# Nanobody variants against a Micrococcales tail assembly chaperone

The target was a tail assembly chaperone from Micrococcales: MPNIPAGAKTPQDHKPEAFKPKVEKVDIELPDGTDDNGDPQTRTVPGRRVTMPVTVGGTIDVEVPDEALDDFEVLDDIRAVQDDNDASRLPSLLRRLVGDQYRDVLKALKGPNGRVTTEAGSTFVMDLFAALSPNS

The starting nanobody, numbered sequentially along its chain, was: QVQLQESGGGLVQPGGSLRLSCAASGFTLRFNYMSWVRQAPGEGREWVSSINAGSGYTYYADSVKGRFTIARDNVKNTLYLLMDSLKSDDTAVYYCARSRFQGDLDSWGQGTQVTVSS

Structure prediction before any mutation:
């Protein structure tokens, strides 16, 4: 083991690739109002399915439309996190990226006490956004 | 406001080891994509290693894979590069750097010199 100071995280590059988020291109159906009979309509858009590891074991798939990243409020959220250390923006960033999947994501992140810790939530959002970014 | 301070460089024999440190202030390492880059005399900057925001997935240049380890201490807000099995080709000034998501490197320190010489 290299001489790493106490509290420093060890590298994760030796973990199997299945533990890093996997990204695949998909077509996503989004709600698009209703027709004259009140029946729900959808539109198909390009996006990505990200297979996210979760701390309690297993994975969750989230689908993020490409258009979700072209969002002025997403840009505002991530800049506040980076430049102002404003972690309170992370829940809104998650909602904007995953939409109706938000509650399913929270359910997957709950620990034994029924809560999503701020660390678990923050880690998930940062990992998801990084997996969707061209620089990752 | 954003500041990065590298340290820990020095003169070492081939096969030796060094630990570089980068103290960060004005931002939180955990929320940022962090990299080590190096520059040898007369050459451009060469990417060495990166650690992702959040879980801290790590990435290495082929030239250093298996020999170097990037690590992050979120409590001390300090980035490390543990260098083993050093070679003369590793001689360079080493910089730690921050990049924005969807952007190029936007902050870096003054660098620390690593010299591998018999």
């Amino acid at each position: 083991m290299p001489n790493i100071p106490a509290g420093a995280k060890t590298p994760q590059d030796h973990k199997p690739e299945a533990f890093k988020p996997k990204v695949e291109k998909v077509d996503i159906e989004l709600p698009d109002g209703t027709d004259d009979n009140g029946d729900p309509q959808t539109r198909t858009v390009p996006g990505r399915r990200v297979t996210m590891p979760v701390t309690v074991g297993g994975t969750i798939d989230v689908e993020v439309p490409d258009e979700a990243l072209d969002d002025f409020e997403v840009l505002d959220d991530i800049r506040a996190v980076q430049d102002d250390n404003d972690a309170s923006r992370l829940p809104s960033l998650l909602r904007r990226l995953v939409g109706d999947q938000y509650r399913d994501v929270l359910k997957a992140l709950k620990g034994p006490n029924g809560r999503v810790t701020t660390e678990a939530g923050s880690t998930f959002v940062m990992d998801l956004f990084a997996a969707l970014s061209p620089n990752s | 406001q954003v500041q990065l301070q590298e340290s820990g460089g020095g003169l070492v024999q081939p096969g030796g080891s060094l630990r570089l440190s980068c103290a960060a202030s004005g931002f939180t390492l955990r929320f940022n994509y962090m990299s080590w880059v190096r520059q040898a005399p007369g050459e451009g900057r060469e990417w060495v290693s990166s650690i992702n925001a959040g879980s801290g997935y790590t990435y290495y240049a082929d030239s250093v894979k298996g020999r170097f380890t990037i690590a992050r201490d979120n409590v001390k807000n300090t980035l490390y590069l543990l260098m083993d099995s050093l070679k003369s080709d590793d001689t360079a000034v080493y910089y730690c750097a921050r990049s924005r998501f969807q952007g190029d490197l936007d902050s870096w320190g003054q660098g620390t010199q690593v010299t591998v010489s018999s």

Every structure and binding outcome described here was predicted by computation rather than measured.

## 1. R30F and G103F

R30F in CDR1 and G103F in CDR3 were together computed to be favorable. Binder R30 had hydrogen-bonded to target T123, whereas F30 lay against target S122 and T123. F103 packed on target N135, which glycine had only grazed. The pose shifted, and binder F31 and N32 gained hydrogen bonds to target Q82. Broader packing may have helped, though neither edit could be credited alone. This variant became the parent sequence.

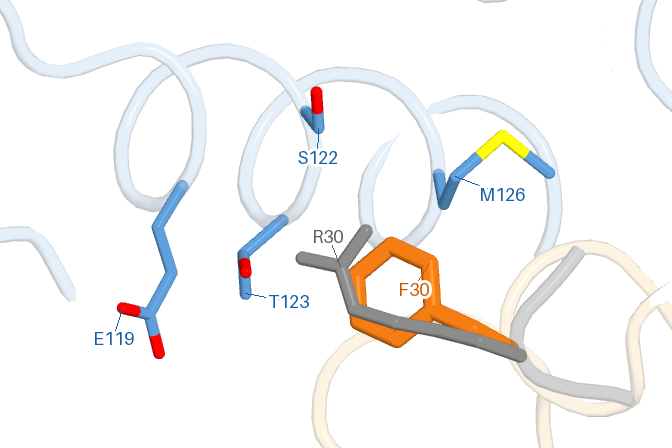
R30F is shown with target E119, S122, T123 and M126, with the old side chain gray, the new one orange and target residues blue. Dashes in these pictures mark polar contacts in a single prediction; some don't hold up in repeat predictions, and the text doesn't count them.

## 2. Y57R

With Y57R in CDR2, predicted binding was greatly reduced. Binder Y57 had rested against target K15, F19, K20 and P21, and the variant could not be placed reliably. A flat ring probably suited this loop better than a flexible, positive side chain beside lysines. The parent sequence was retained.

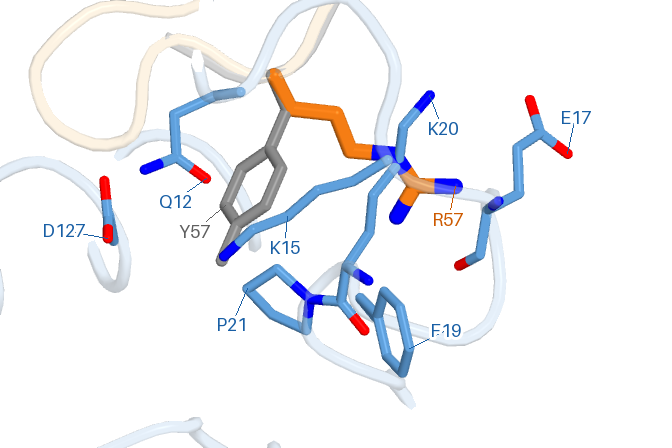
Y57R is laid onto the earlier design's pose near target K15, F19, K20 and P21.

## 3. G54E and R100A

Pairing G54E in CDR2 with R100A in CDR3 was computed to be strongly unfavorable. Binder G54 had sat at the edge of target T123, M126 and D127, while binder R100 had formed a salt bridge with target D83. No dependable pose emerged. Glutamate may have been repelled by target D127, and alanine could not keep the salt bridge, but these effects were not separated. Both edits were dropped.

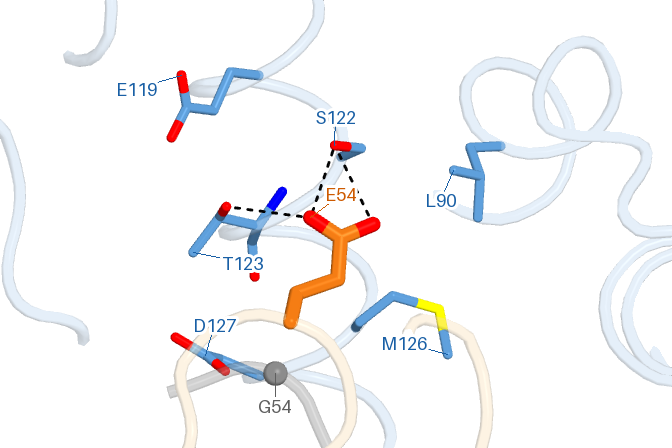
G54E is shown with target T123, M126 and D127.

## 4. Y33F

Y33F in CDR1 left predicted binding essentially unchanged. Binder Y33 had made no consistent target contact, and F33 only brushed target Q82, so the hydroxyl seemed to matter little in this setting. Elsewhere, binder N52 gained packing on target A130 while binder F31 lost it on target A87. The parent sequence kept its tyrosine.

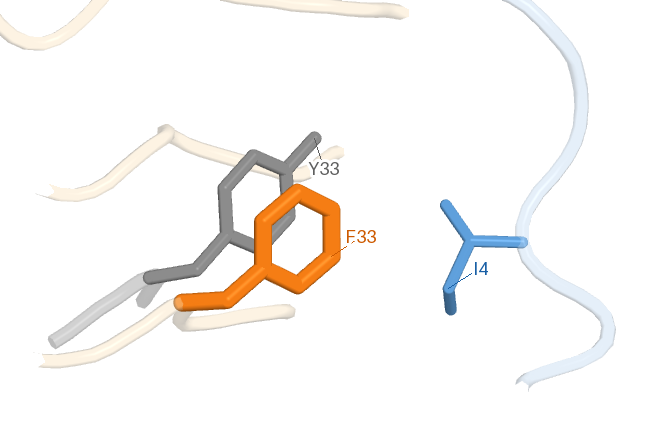
Y33F is shown with target I4.

## 5. Y57R and Q102L

When Y57R was combined with Q102L in CDR3, predicted binding was reduced. In a shifted pose, R57 packed only on target K20, giving up the tyrosine's contacts with target K15, F19 and P21. Binder Q102 had skimmed target A130, S133 and P134, and L102 found no lasting partner. The contacts did not explain why the pair fared less badly than Y57R alone. Neither edit was kept.

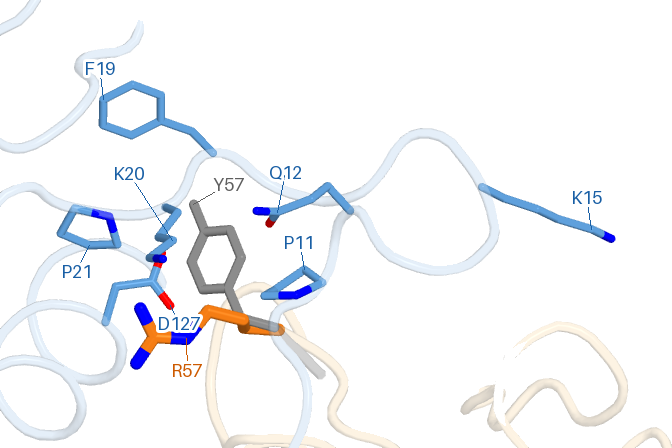
Y57R is shown among target K15, F19, K20 and P21.

## 6. F101I

F101I in CDR3 was computed to be roughly neutral. Isoleucine preserved the packing on target F129, added target A130 and made a backbone hydrogen bond to target S133. Losses elsewhere may have offset this, as binder F31 left target A87 and binder N32 lost its hydrogen bond to the target Q82 backbone. An aromatic ring appeared dispensable here, but the parent sequence stayed as it was.

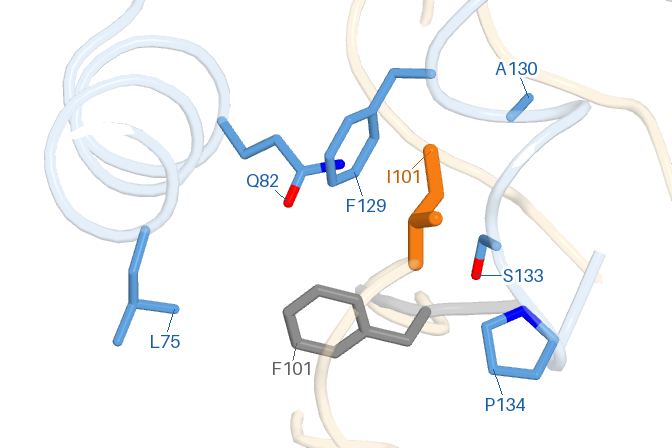
F101I is shown with target F129, A130 and S133.

## 7. S55Y

Predicted binding was sharply reduced by S55Y in CDR2. Binder S55 had hydrogen-bonded to target D127 through both its backbone and its side chain, and the variant had no trustworthy pose. Serine holds its hydroxyl close to the backbone, letting both reach one carboxylate. Tyrosine was probably too long and bulky to do the same, and it was rejected.

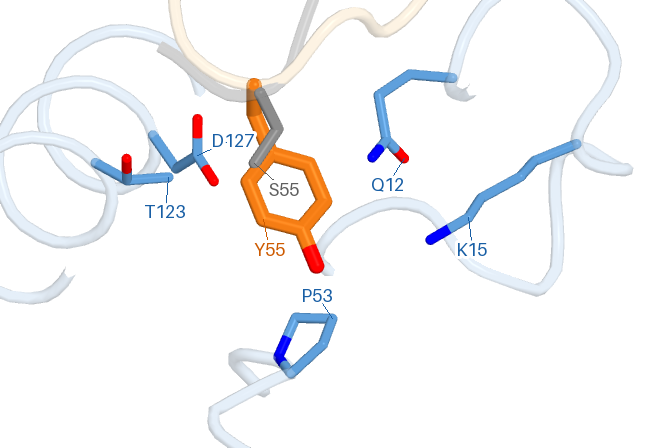
S55Y is laid onto the earlier design's pose near target K15, T123 and D127.

## 8. R100F

The CDR3 edit R100F left predicted binding about the same. Binder R100 had formed a salt bridge with target D83 but also lay near the positive charge of target R79. F100 packed on target R79 and Q82 instead. Losing an attraction was plausibly balanced by relieving a repulsion and adding packing. The edit was not carried forward.

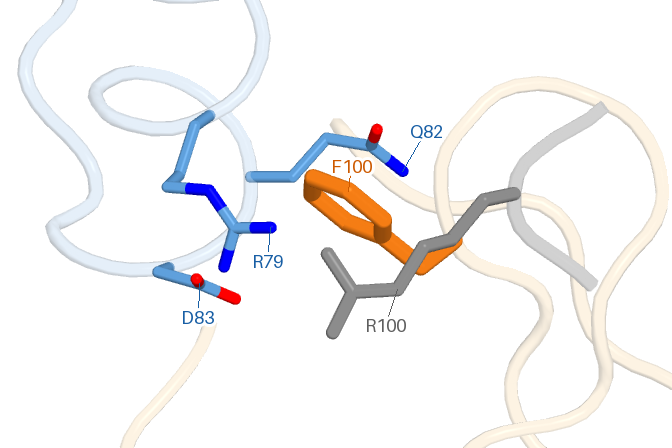
R100F is shown with target R79, Q82 and D83.

## 9. A53P

A53P in CDR2 improved predicted binding. Alanine had packed on target M126, whereas proline reached both M126 and A130, a helical turn apart. Binder Y33 also came against target A130, although binder Y57 lost target P21. The compact nonpolar ring probably fitted this helix face well and may have stiffened the binder loop. P53 entered the parent sequence.

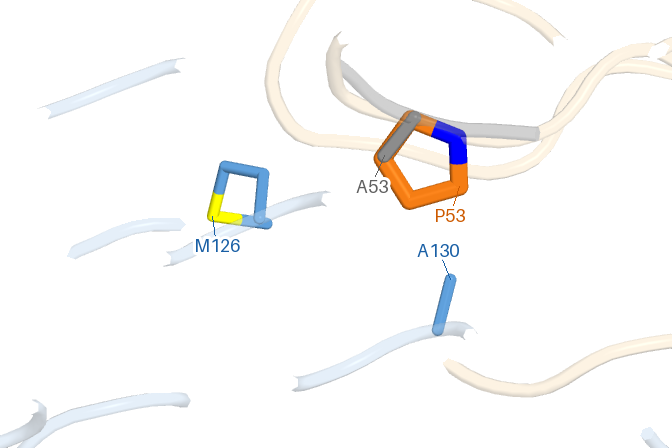
A53P is shown with target M126 and A130.

## 10. P53A and G56R

The CDR2 pair P53A and G56R was computed to be highly unfavorable. Binder P53 had packed on target M126 and A130, and binder G56 had just reached target A18, but the variant could not be positioned with confidence. Because A53 had supported a pose before, the reversion alone seemed insufficient, pointing to the arginine's bulk or charge, or to the loss of glycine's flexibility. Both edits were discarded.

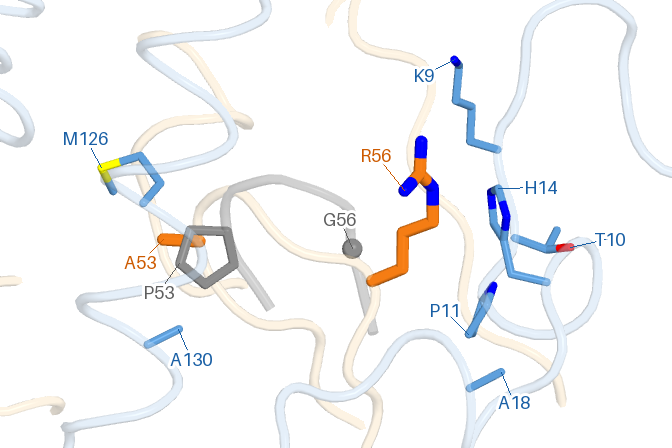
P53A and G56R are shown with target K9, A18, M126 and A130.

## 11. F30S and Q102H

Together, F30S in CDR1 and Q102H in CDR3 reduced predicted binding. In a shifted pose, S30 only grazed target M126, where F30 had covered target S122 and T123. H102 scarcely met target P134, where Q102 had packed on target N135. Both sites lost packing, so either could have been responsible, and the parent sequence stood.

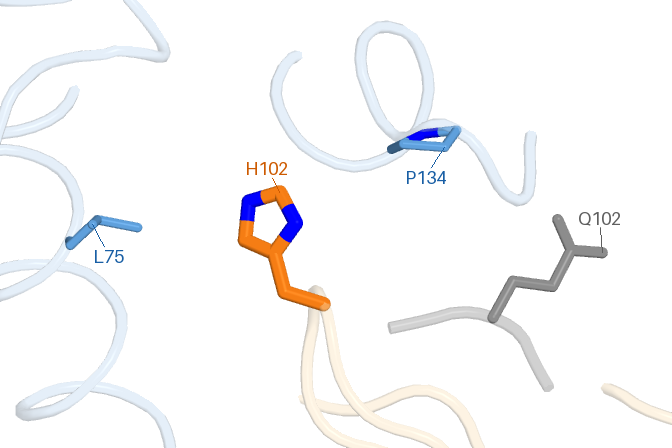
Q102H is shown near target L75 and P134, with the old binder laid onto the new pose.

## 12. F31L and F101L

F31L in CDR1 with F101L in CDR3 was computed to be unfavorable. Binder F31 had spanned target V81, N85, A87, L90 and M126, of which leucine kept only V81 and M126. L101 retained target F129 and added I78 as the pose moved. Since position 101 had tolerated isoleucine, the smaller side chain at 31 was the likelier cause, though it was not tested alone. Neither edit was adopted.

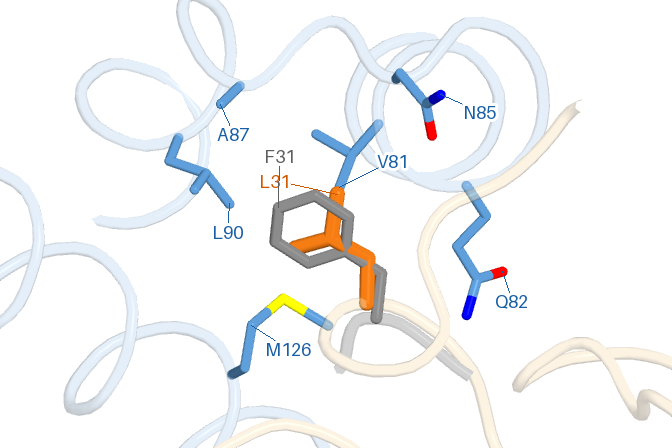
F31L is shown among target V81, N85, A87, L90 and M126.

## 13. Q102S

Predicted binding was largely unchanged by Q102S in CDR3. Glutamine had packed on target N135, while serine made no persistent contact and the pose shifted. That contact with the target's C-terminal loop therefore seemed to contribute little, which cast more suspicion on F30S in variant 11. The parent sequence kept Q102.

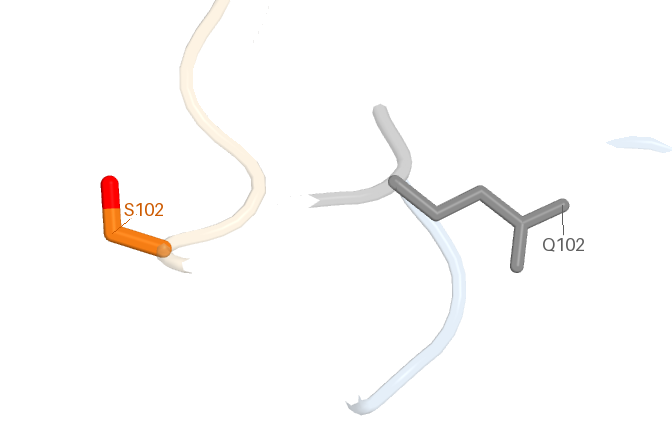
Q102S is shown with the old binder laid onto the new pose and no target residue close enough to draw.

## 14. G56M

G56M in CDR2 was computed to be very unfavorable. Glycine had lightly touched target A18. In an altered pose, methionine packed on target K9 and made a backbone hydrogen bond to target H14. These added contacts did not explain the result. As with G56R, the loop may have needed glycine's small size or its unusual backbone angles. The edit was set aside.

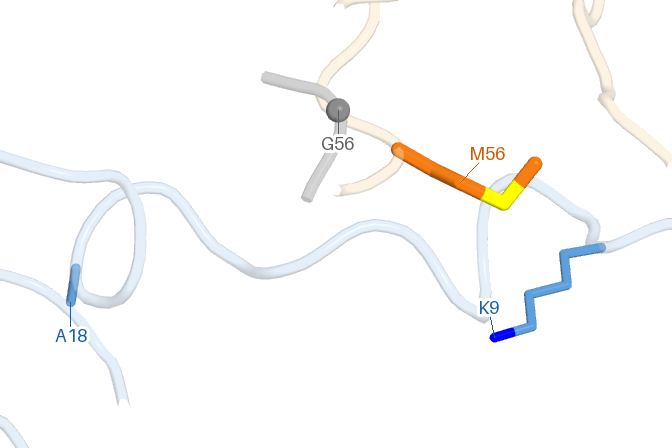
G56M is shown with target K9 and A18.

## 15. Y33F

Tried again on the parent sequence that now carried P53, Y33F improved predicted binding. Binder Y33 had packed on target A130, and F33 reached both F129 and A130. The pose shifted, and binder Y57 regained target P21. The same edit had been neutral in variant 4, which differed only in having A53. Proline had apparently brought the ring against a nonpolar patch where shedding the hydroxyl became useful. F33 was carried forward.

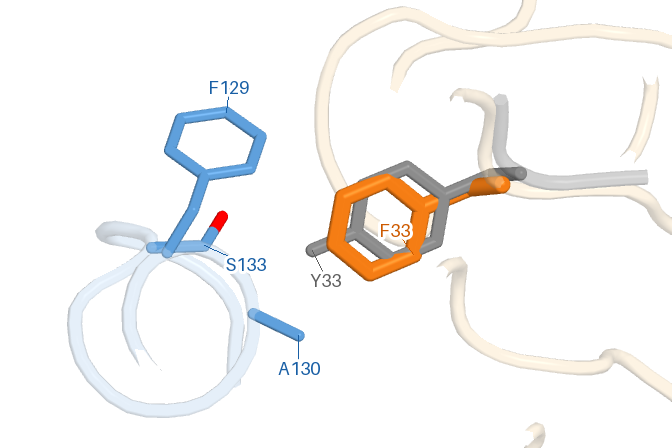
Y33F is shown with target F129, A130 and S133.

## 16. G54A and G56H

With G54A and G56H in CDR2, predicted binding was greatly reduced. Both glycines had made only glancing contacts, whereas A54 packed on target T123 and M126, and H56 on target K9. The pose moved, however, and binder F30 came away from target S122 and T123. Added bulk in CDR2 may have displaced CDR1. This matched the other replacements of G56, but the role of G54A remained unresolved. Neither edit was retained.

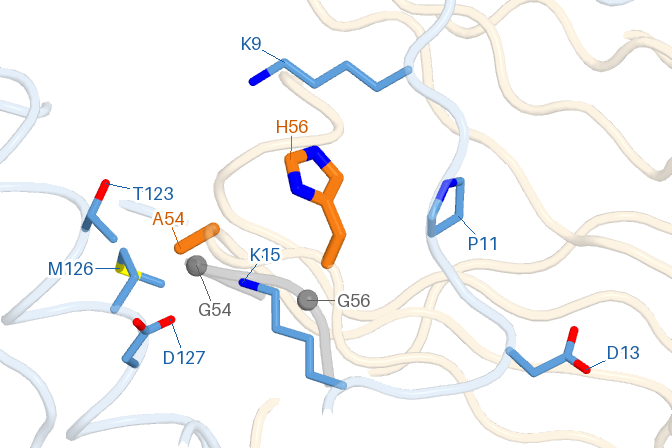
G54A and G56H are shown with target K9, T123, M126 and D127.

## 17. T28M and P53M

Combining T28M in CDR1 with P53M in CDR2 was computed to be strongly unfavorable. Binder T28 had made backbone and side-chain hydrogen bonds to target N85, and binder P53 had fitted against target M126 and A130. No reliable pose was found. Methionine lacks both threonine's hydroxyl and proline's compact rigidity, so either edit could have been at fault. The parent sequence remained in place.

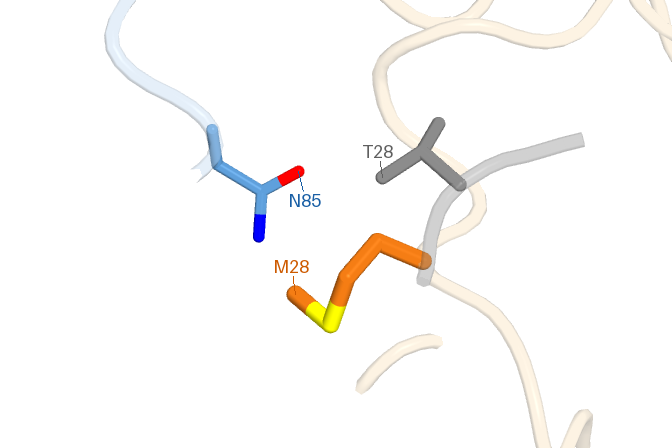
T28M is shown with target N85.

## 18. F30L

F30L in CDR1 reduced predicted binding. Phenylalanine had lain across target S122, T123 and M126, which leucine only skimmed. The pose shifted, and binder Y57 lost target P21. Being nonpolar was apparently not enough, and the ring's breadth and reach seemed to matter on this helix surface. F30 was kept.

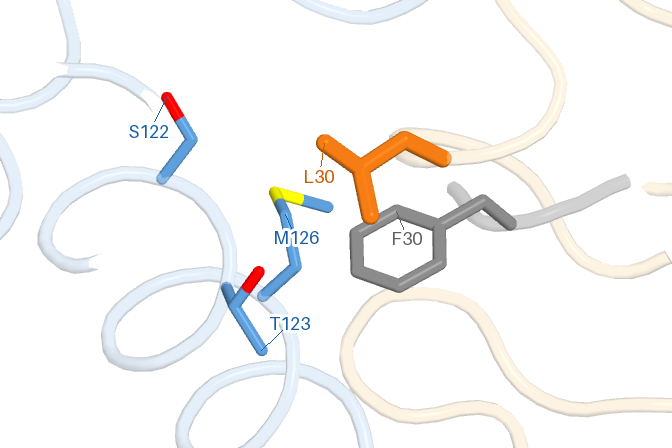
F30L is shown with target S122, T123 and M126.

## The best design and what this target wants

The best design was variant 15, which carried R30F, Y33F, A53P and G103F and had far better predicted binding than the start.

Its sequence was: QVQLQESGGGLVQPGGSLRLSCAASGFTLFFNFMSWVRQAPGEGREWVSSINPGSGYTYYADSVKGRFTIARDNVKNTLYLLMDSLKSDDTAVYYCARSRFQFDLDSWGQGTQVTVSS

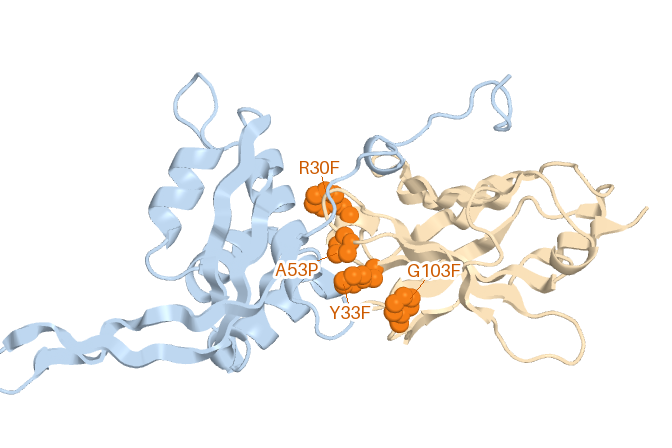
The whole final complex is shown with the target pale blue, the binder pale orange and side chains that differ from the start as orange spheres.

The predictions favored nonpolar packing along the target helix from S122 to A130, supplied by binder F30, a compact P53 and, alongside that proline, F33. Binder F31 bridged target M126 and V81 and probably needed its full ring, while position 101 accepted phenylalanine or isoleucine against target F129. Aromatic Y57 was preferred to arginine on the target loop from F19 to P21.

Around this packing, the models favored a small hydroxyl side chain at binder position 55 for target D127. Binder T28 hydrogen-bonded to target N85, and binder R98 and R100 paired with target D83, although T28 was never edited alone, R98 was untested and R100 could give way to phenylalanine. Binder position 102 seemed to matter little, and the separate value of F103 was unknown.

The predictions argued against smaller side chains at binder position 30, bulk at 55 and arginine at 57. They also favored keeping the CDR2 glycines, most clearly G56, since every variant that replaced G54 or G56 fared far worse, even when it gained contacts.